# Designing a nanobody against an ANTAR domain-containing protein

Target, an ANTAR domain-containing protein from Blastococcus: MVDPTGASEDEVAQLRRELGMVTRQAAHLERALASNRRIGVAVGIVMERHKVTADDAFGVLVKLSMERNEKLRDVAERIVGTGELPRPG

Starting nanobody, numbered sequentially along the chain: QVKLEESGGGLVQAGRSLRLSCAASEHDFIDYALGWFRQAPGKERESVAVITDGGDFTSYADSVKGRFTISRDNAKKTLYLQMNSLKPEDTAVYYCAAANVYLDDGPSWGQGTQVTVSS

The predicted pose of the binder on its target:
Amino acid sequence: MVDPTGASEDEVAQLRRELGMVTRQAAHLERALASNRRIGVAVGIVMERHKVTADDAFGVLVKLSMERNEKLRDVAERIVGTGELPRPG
Amino acid sequence: QVKLEESGGGLVQAGRSLRLSCAASEHDFIDYALGWFRQAPGKERESVAVITDGGDFTSYADSVKGRFTISRDNAKKTLYLQMNSLKPEDTAVYYCAAANVYLDDGPSWGQGTQVTVSS
Repeated sequence: MVDPTGASEDEVAQLRRELGMVTRQAAHLERALASNRRIGVAVGIVMERHKVTADDAFGVLVKLSMERNEKLRDVAERIVGTGELPRPG
Repeated sequence: QVKLEESGGGLVQAGRSLRLSCAASEHDFIDYALGWFRQAPGKERESVAVITDGGDFTSYADSVKGRFTISRDNAKKTLYLQMNSLKPEDTAVYYCAAANVYLDDGPSWGQGTQVTVSS
């Protein structure tokens, strides 16, 4: 374990920047948790319907969001509410 | 509101390659899923490639699989599309798109860059 007692002002500044990034990342995850419950359910529906991994299913939701020019949350909510995937065409 | 700017388009012979770039304005670029779309004259805009915010998933239209590669550089806030083995049917205006996966924003779009592939 590195002894932190040797930290300089430059090292403190670097650690503060790193802490800021981690804190921002944590805040993003907390906000995402509230909306991502619906996205997570939608991912599960896509995984089952198409027999794909979670990462692939998330990519499908992202693709649909862009294709339809709709928010990702709205695409997910429609899938969860209907149980059906929109099909091209 | 993220601002997107495409570059790298042009006229190229069939069988050759181009690399498109899309520069983004937002410091939270890492939170965006990104994509390339294209629109040929008289046709609807179609998905070409999509990459998730983590970069761990990519998706391609069947017509470009094996020839095109999407990638992102989060440090440079830039999305790329490497287009190899170009065909005349790849001729279109190419748009980049970005969607914040955590926020209540719809997708944002660039102005487009023309790619023309000659025989």

All structures and changes in binding described here are predictions, not measurements.

## 1. CDR1 positions 33 and 34

What happens on mutating alanine 33 to arginine and leucine 34 to alanine?

Result: The candidate is predicted to bind more weakly than the starting design, which remains the current lead. Originally, Ala33 rests on the target's Val62 and Leu34 grazes its Met66. The candidate has no reliable pose, so explanations are tentative: arginine may crowd a hydrophobic spot, or losing leucine may loosen the nanobody's core.

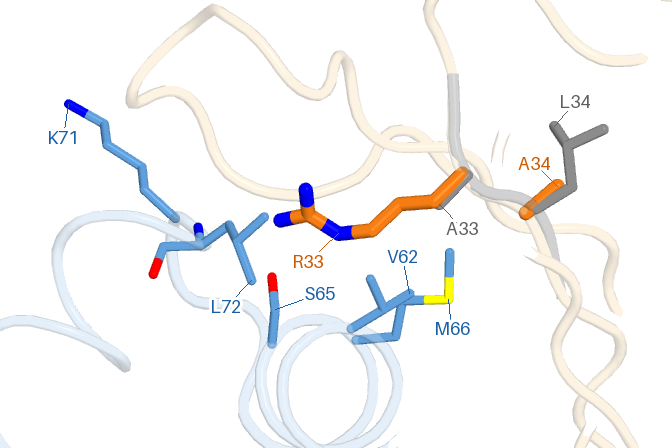
Alanine 33 to arginine and leucine 34 to alanine, laid onto the earlier pose near target Val62 and Met66, with old side chains gray, new ones orange and target residues blue. Each close-up shows one of several predicted models, with close polar atoms joined by dashes; a bond that most other predictions lack is treated as absent in the text.

## 2. CDR1 positions 34 and 35

What about leucine 34 to valine with glycine 35 to asparagine?

Result: The modelled interaction gets weaker. Both original residues lie at the edge of the target's Met66, and the candidate cannot be placed with confidence. A side chain at position 35 may take space that Met66 needs, though valine could also contribute.

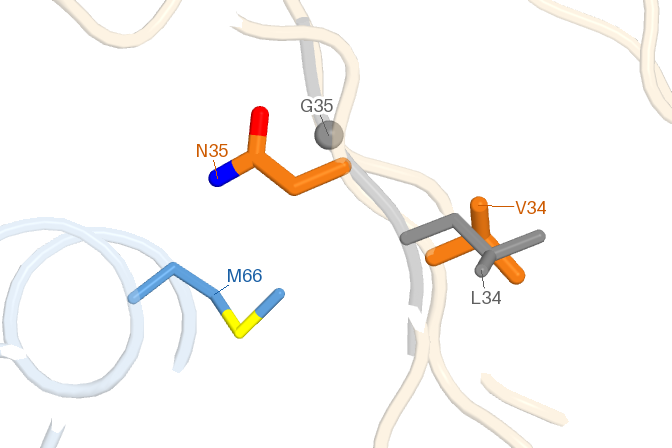
Glycine 35 to asparagine and leucine 34 to valine, with target Met66.

## 3. CDR3 positions 99 and 105

How does the nanobody respond to alanine 99 to valine and aspartate 105 to glutamate?

Result: It is predicted to bind much more tightly, and this candidate becomes the current lead. Val99 packs against the target's Met66, which alanine only brushed, and the nanobody's Val50 gains contact there too. Glu105 stays peripheral, near target Lys71 and Leu72. Fuller hydrophobic packing around the methionine is the likeliest explanation, although neither mutation is tested alone.

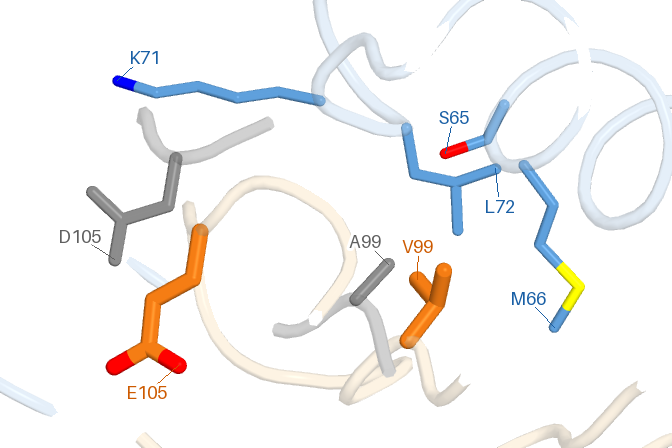
Alanine 99 to valine and aspartate 105 to glutamate, with target Ser65, Met66, Lys71 and Leu72.

## 4. Positions 59 and 104

What follows from serine 59 to arginine and aspartate 104 to leucine?

Result: The modelled interaction gets much weaker than the current lead's. In CDR2, Arg59 gains a salt bridge to target Asp56. In CDR3, Leu104 packs against target Ser35, Ile39, Leu72 and Arg73 and makes backbone hydrogen bonds to the last two. However, Asp104's salt bridges to target Lys71 and Arg73 are gone. The new contacts apparently cannot replace that charge pairing.

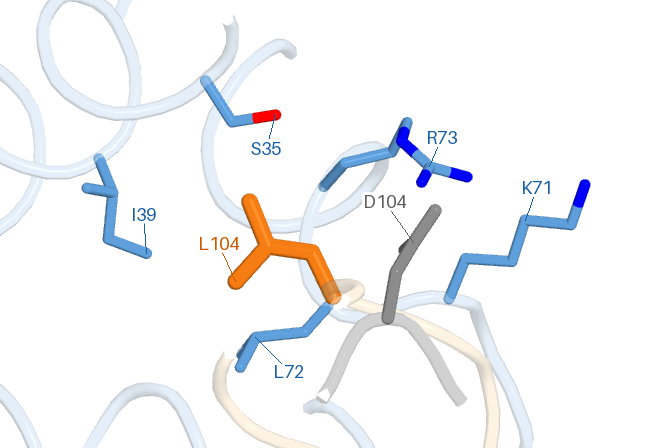
Aspartate 104 to leucine, with target Ser35, Ile39, Lys71, Leu72 and Arg73.

## 5. CDR2 positions 56 and 57

What is the effect of aspartate 56 to leucine and phenylalanine 57 to isoleucine?

Result: Predicted binding is about the same, and the current lead stays. Leu56 keeps contact with the target's Asp55 while removing a negative charge beside it. Ile57 loses the ring's packing on target Asp56 and Gly59, although the nanobody's Thr58 now reaches Gly59. Less repulsion and poorer packing may cancel.

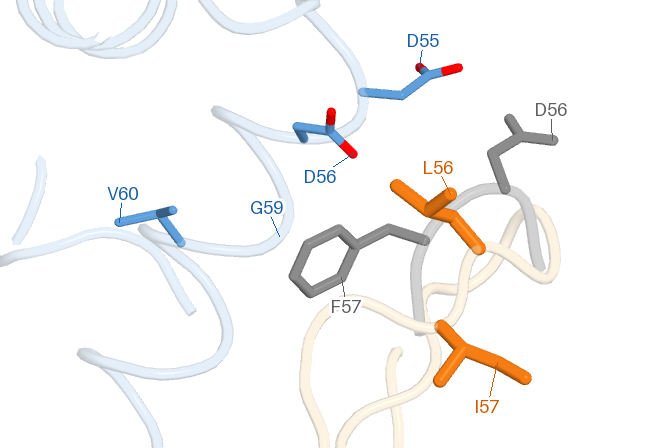
Aspartate 56 to leucine and phenylalanine 57 to isoleucine, with target Asp55, Asp56, Gly59 and Val60.

## 6. Positions 59, 98 and 102

How does a candidate fare with serine 59 to glycine, alanine 98 to glycine and tyrosine 102 to histidine?

Result: The modelled interaction is essentially unchanged, so none is kept. All three positions make only marginal contact to begin with. Elsewhere, the nanobody gains packing on target Phe58 and Leu72 while its Val50 and Val99 lose Met66, which looks like an even trade.

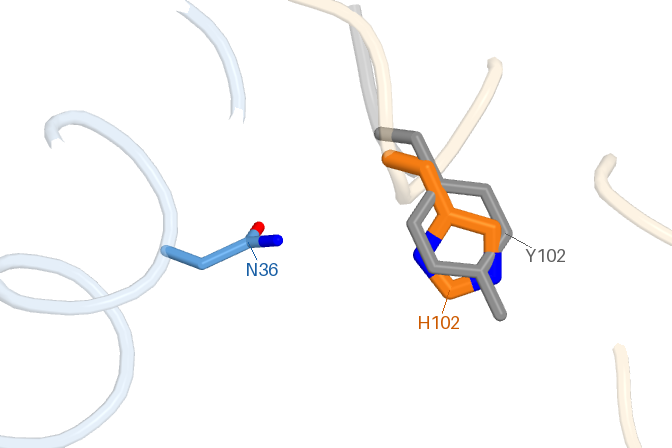
Tyrosine 102 to histidine, with target Asn36.

## 7. Positions 35 and 103

What comes of glycine 35 to phenylalanine and leucine 103 to phenylalanine?

Result: Binding is predicted to be much weaker, and no dependable pose emerges. In the current lead, Gly35 borders the target's Met66 and Leu103 just reaches its His28. A ring at position 35 plausibly crowds the methionine, but the two mutations cannot be separated.

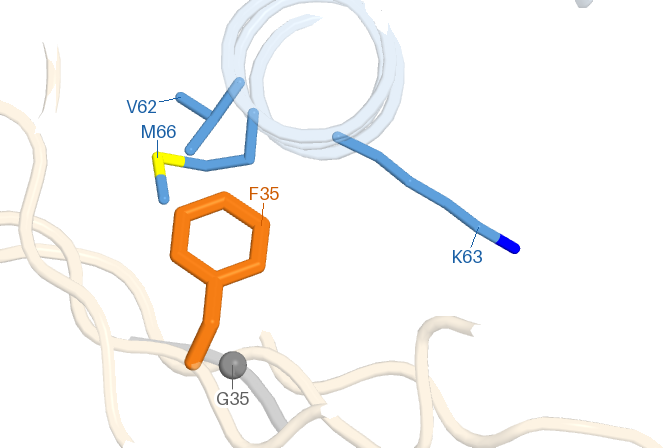
Glycine 35 to phenylalanine, with target Val62, Lys63 and Met66.

## 8. CDR3 positions 103 and 104

What if leucine 103 to phenylalanine is paired with aspartate 104 to threonine?

Result: The modelled interaction gets much weaker. Phe103 finds no lasting contact, and neutral Thr104 only skims target Lys71 and Arg73, where aspartate made salt bridges. Together with candidate 4, this suggests that position 104 needs its negative charge.

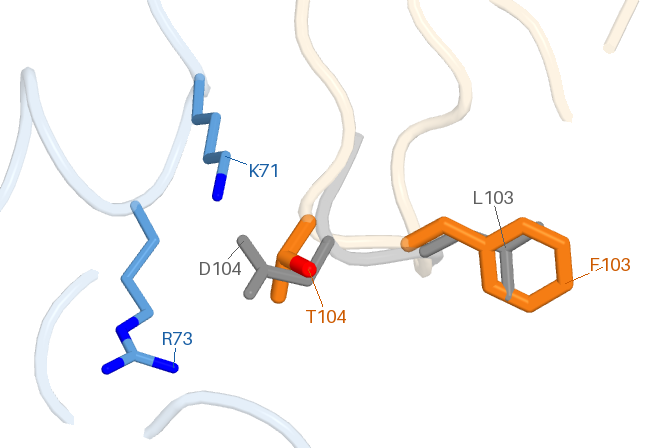
Aspartate 104 to threonine and leucine 103 to phenylalanine, with the old binder laid onto the new pose beside target Lys71 and Arg73.

## 9. Positions 35 and 102

What do glycine 35 to tyrosine and tyrosine 102 to phenylalanine do?

Result: This candidate is predicted to bind much more weakly, and its placement is uncertain. Tyr102 only grazed the target's Ala32, so position 35 is the stronger suspect. Asparagine, phenylalanine and tyrosine there all accompany an unreliable pose, consistent with too little room beside target Met66.

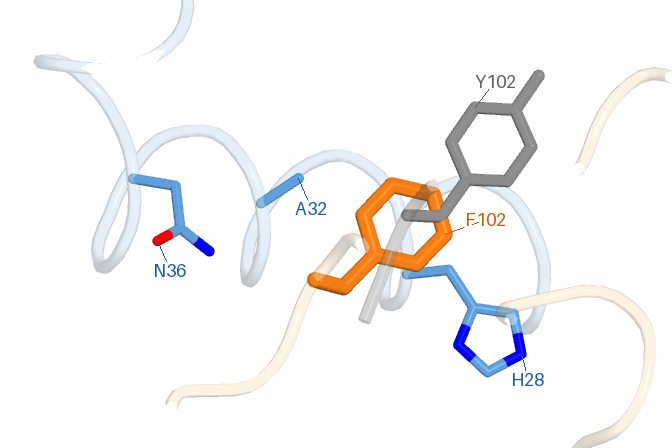
Tyrosine 102 to phenylalanine, with target His28, Ala32 and Asn36.

## 10. CDR3 positions 101 and 107

How do valine 101 to alanine and proline 107 to serine affect binding?

Result: The modelled interaction weakens greatly, with no trustworthy pose. In the current lead, Val101 lies against the target's Phe58, and Pro107 against its Asn69 and Glu70. Alanine offers less hydrophobic surface and serine frees the backbone, so either could undermine the fit of CDR3.

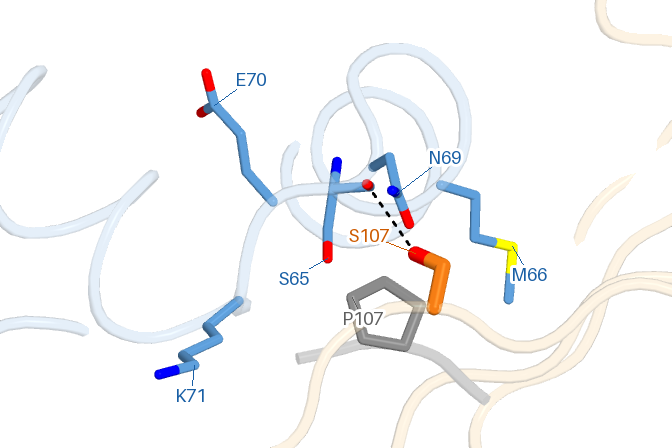
Proline 107 to serine, with target Ser65, Met66, Asn69, Glu70 and Lys71.

## 11. Positions 56 and 103

What happens with aspartate 56 to asparagine and leucine 103 to lysine?

Result: The candidate is predicted to bind more tightly and becomes the current lead. Asn56 hydrogen-bonds to the target's Asp55, where aspartate placed like charges together. Lys103 makes no persistent contact, while framework Trp109 gains packing on target Met66. Exchanging repulsion for a hydrogen bond probably helps, though lysine may contribute indirectly.

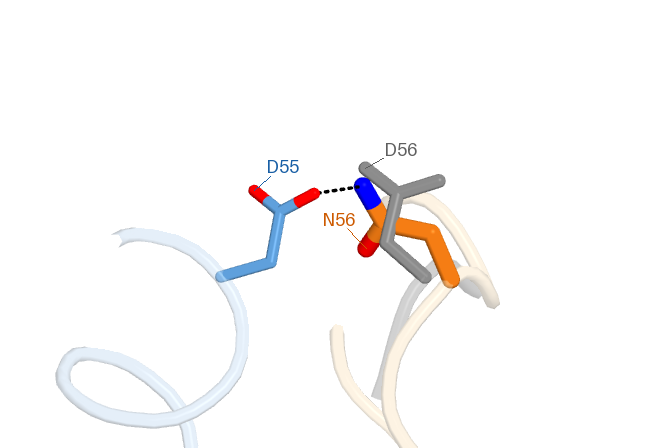
Aspartate 56 to asparagine, with target Asp55.

## 12. Positions 57 and 99

What about phenylalanine 57 to aspartate with valine 99 to proline?

Result: Predicted binding becomes much weaker, and the pose is in doubt. Phe57 had covered target Asp56 and Gly59, and Val99 had packed on target Met66 and Leu72. Aspartate would bring negative charge to an acidic patch, while proline could distort CDR3.

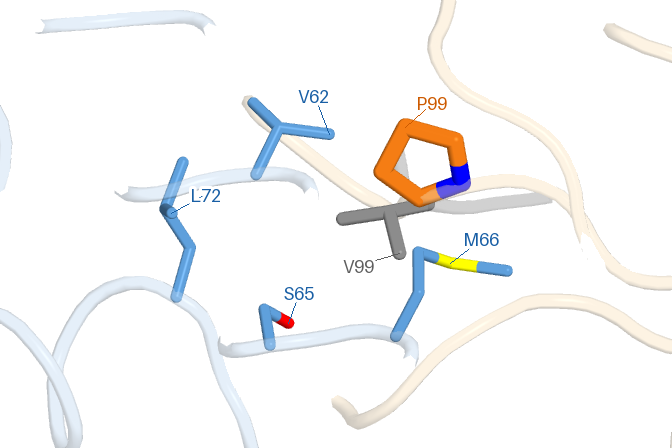
Valine 99 to proline, with target Val62, Ser65, Met66 and Leu72.

## 13. Positions 53 and 97

How does the nanobody respond to aspartate 53 to histidine and alanine 97 to tyrosine?

Result: The modelled interaction gets much weaker. His53 packs on target Phe58, and Tyr97 reaches target Val62 as well as Met66. Yet the nanobody's Val99 loses Met66, and its Trp109 touches target Asn69 without the former hydrogen bond. The bulky tyrosine may displace neighbours that already fit well.

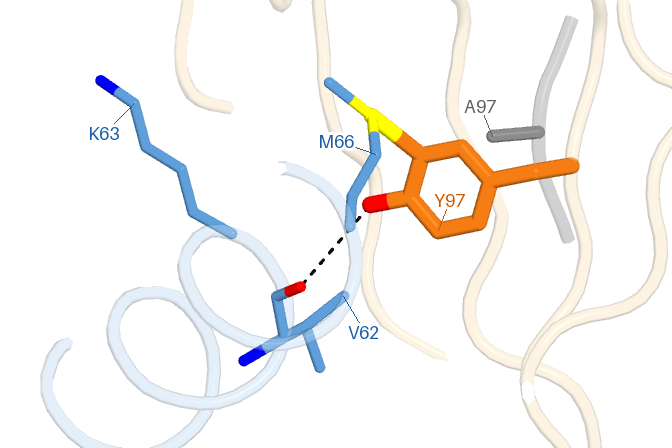
Alanine 97 to tyrosine, with target Val62, Lys63 and Met66.

## 14. Positions 33, 53 and 102

What follows from alanine 33 to asparagine, aspartate 53 to proline and tyrosine 102 to phenylalanine?

Result: The candidate is predicted to bind more weakly. Asn33 still meets target Val62, Pro53 loses a faint contact with target Phe58, and Phe102 stays peripheral. These contacts do not explain the loss. An amide against valine, or a proline reshaping CDR2, could be responsible.

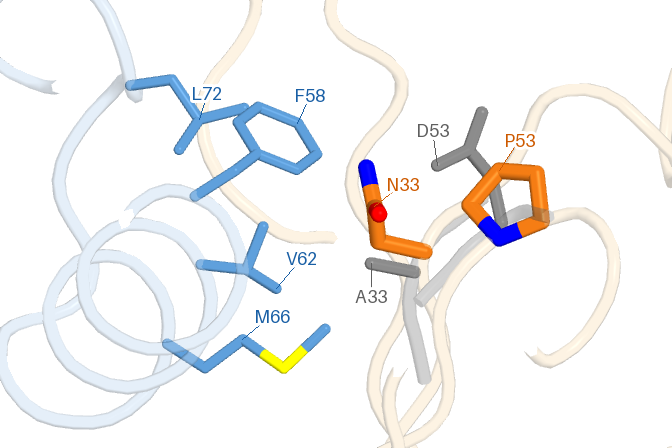
Alanine 33 to asparagine and aspartate 53 to proline, with target Phe58, Val62, Met66 and Leu72.

## 15. Positions 54, 57 and 106

What is the effect of glycine 54 to asparagine, phenylalanine 57 to tyrosine and glycine 106 to proline?

Result: The modelled interaction gets stronger, making this candidate the current lead. Asn54 edges up to target Asp55, and Tyr57 preserves the ring's contact with target Asp56 and Gly59. Pro106 packs on target Lys71, which glycine hardly reached, and may also stiffen CDR3. The gain belongs to the three mutations as a set.

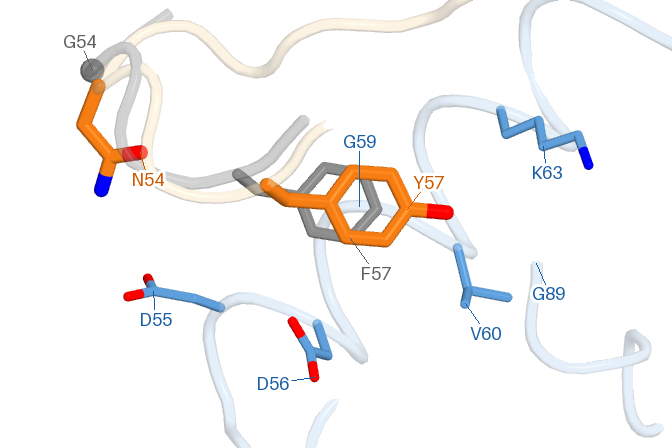
Phenylalanine 57 to tyrosine and glycine 54 to asparagine, with target Asp55, Asp56, Gly59, Lys63 and neighbours.

## 16. Positions 33 and 100

What do alanine 33 to serine and asparagine 100 to histidine do?

Result: Predicted binding holds level, and neither is kept. Ser33, close to alanine in size, maintains contact with target Val62, while His100 brushes target Leu72 as asparagine did. The nanobody's Asn54 gains a hydrogen bond to target Asp55, with no evident benefit.

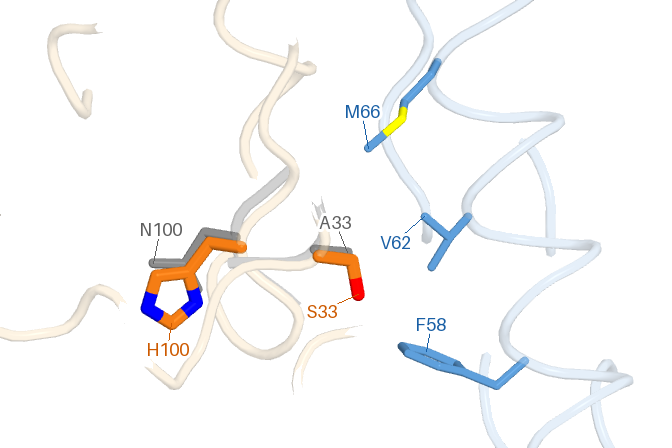
Alanine 33 to serine and asparagine 100 to histidine, with target Phe58, Val62 and Met66.

## 17. Positions 33 and 102

What if alanine 33 to serine comes with tyrosine 102 to leucine?

Result: The modelled interaction is about as strong as before, so the current lead stands. Ser33 again sits on target Val62. Neither tyrosine nor leucine at 102 holds a contact here, which probably explains why that exchange matters little.

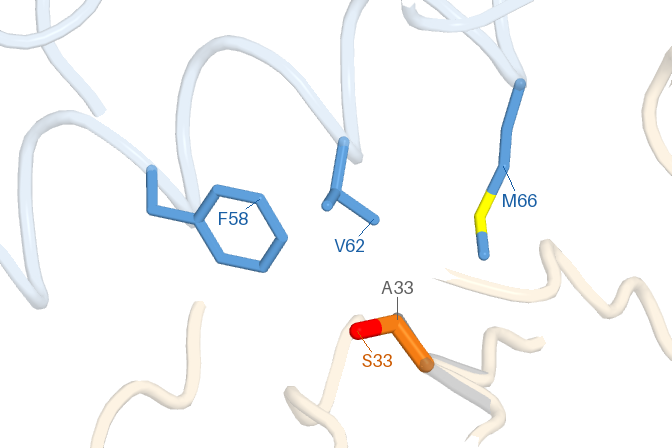
Alanine 33 to serine, with target Phe58, Val62 and Met66.

## 18. Positions 33, 100 and 102

What comes of combining alanine 33 to serine, asparagine 100 to histidine and tyrosine 102 to leucine?

Result: Predicted binding again shows no real change, and the current lead stays. Ser33 and His100 behave as before, the nanobody's Asn54 hydrogen-bonds to target Asp55, and Leu102 skims target Ala32 and Asn36. These mutations appear tolerated, with nothing gained by combining them.

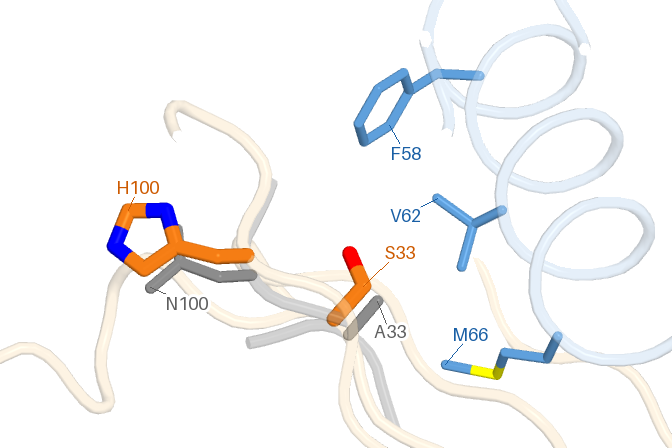
Alanine 33 to serine and asparagine 100 to histidine, with target Phe58, Val62 and Met66.

## 19. Positions 59, 102 and 105

How does a candidate fare with serine 59 to aspartate, tyrosine 102 to isoleucine and glutamate 105 to glutamine?

Result: The modelled interaction stays comparable, and none is adopted. Asp59 packs on target Lys63 and Gly89 and forms a salt bridge with the lysine, while Ile102 and Gln105 make only glancing contacts. Meanwhile, the nanobody's Asp104 loses its bridge to target Arg73, so one charge pair may simply replace another.

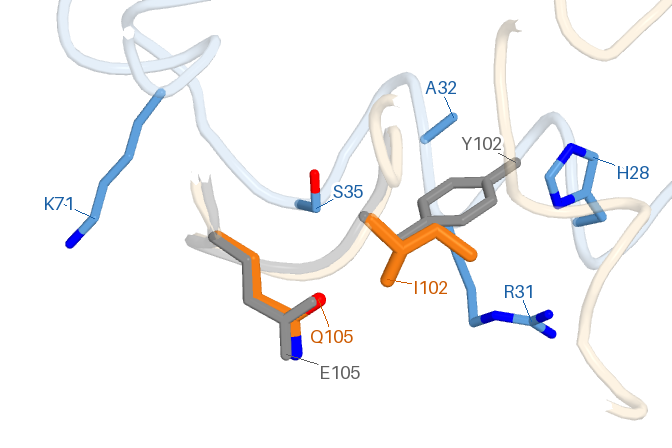
Tyrosine 102 to isoleucine and glutamate 105 to glutamine, with the old binder laid onto the new pose near target His28, Arg31, Ala32, Ser35 and Lys71.

## What this target wants from a binder

The best design is candidate 15: QVKLEESGGGLVQAGRSLRLSCAASEHDFIDYALGWFRQAPGKERESVAVITDNGNYTSYADSVKGRFTISRDNAKKTLYLQMNSLKPEDTAVYYCAAVNVYKDEPPSWGQGTQVTVSS

It carries Asn54, Asn56, Tyr57, Val99, Lys103, Glu105 and Pro106. It is predicted to bind much more tightly than the starting nanobody, with a confidently modelled interface.

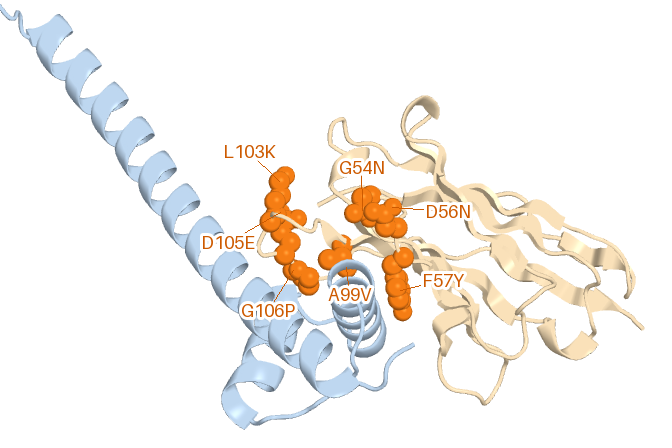
The final complex, with the target pale blue, the nanobody pale orange and side chains that differ from the start as orange spheres.

The predictions favor close hydrophobic packing around the target's Met66, supplied by the nanobody's Phe37, Ala97, Val99 and Trp109. Val99 also reaches target Leu72, and Val101 covers target Phe58. Small residues seem to suit the rest of this surface: glycine at 35, alanine at 97, and alanine or serine at 33 against target Val62.

Around that centre, they favor matched polar chemistry. The nanobody's Asp104 pairs with target Lys71 and Arg73, its prolines at 106 and 107 lie along the target loop from Asn69 to Lys71, and its Trp109 hydrogen-bonds to Asn69. Facing target Asp55 and Asp56, the preferred combination is a neutral hydrogen-bond donor at 56 and an aromatic ring at 57. Positions 59, 100, 102 and 105 accept some variation.

Because mutations come in groups, the cautions are inferences. The predictions argue against added bulk at 33, 35 or 97, proline at 53 or 99, negative charge at 56 or 57, trimming Val101 together with Pro107, and giving up the charge at 104, even in exchange for more packing.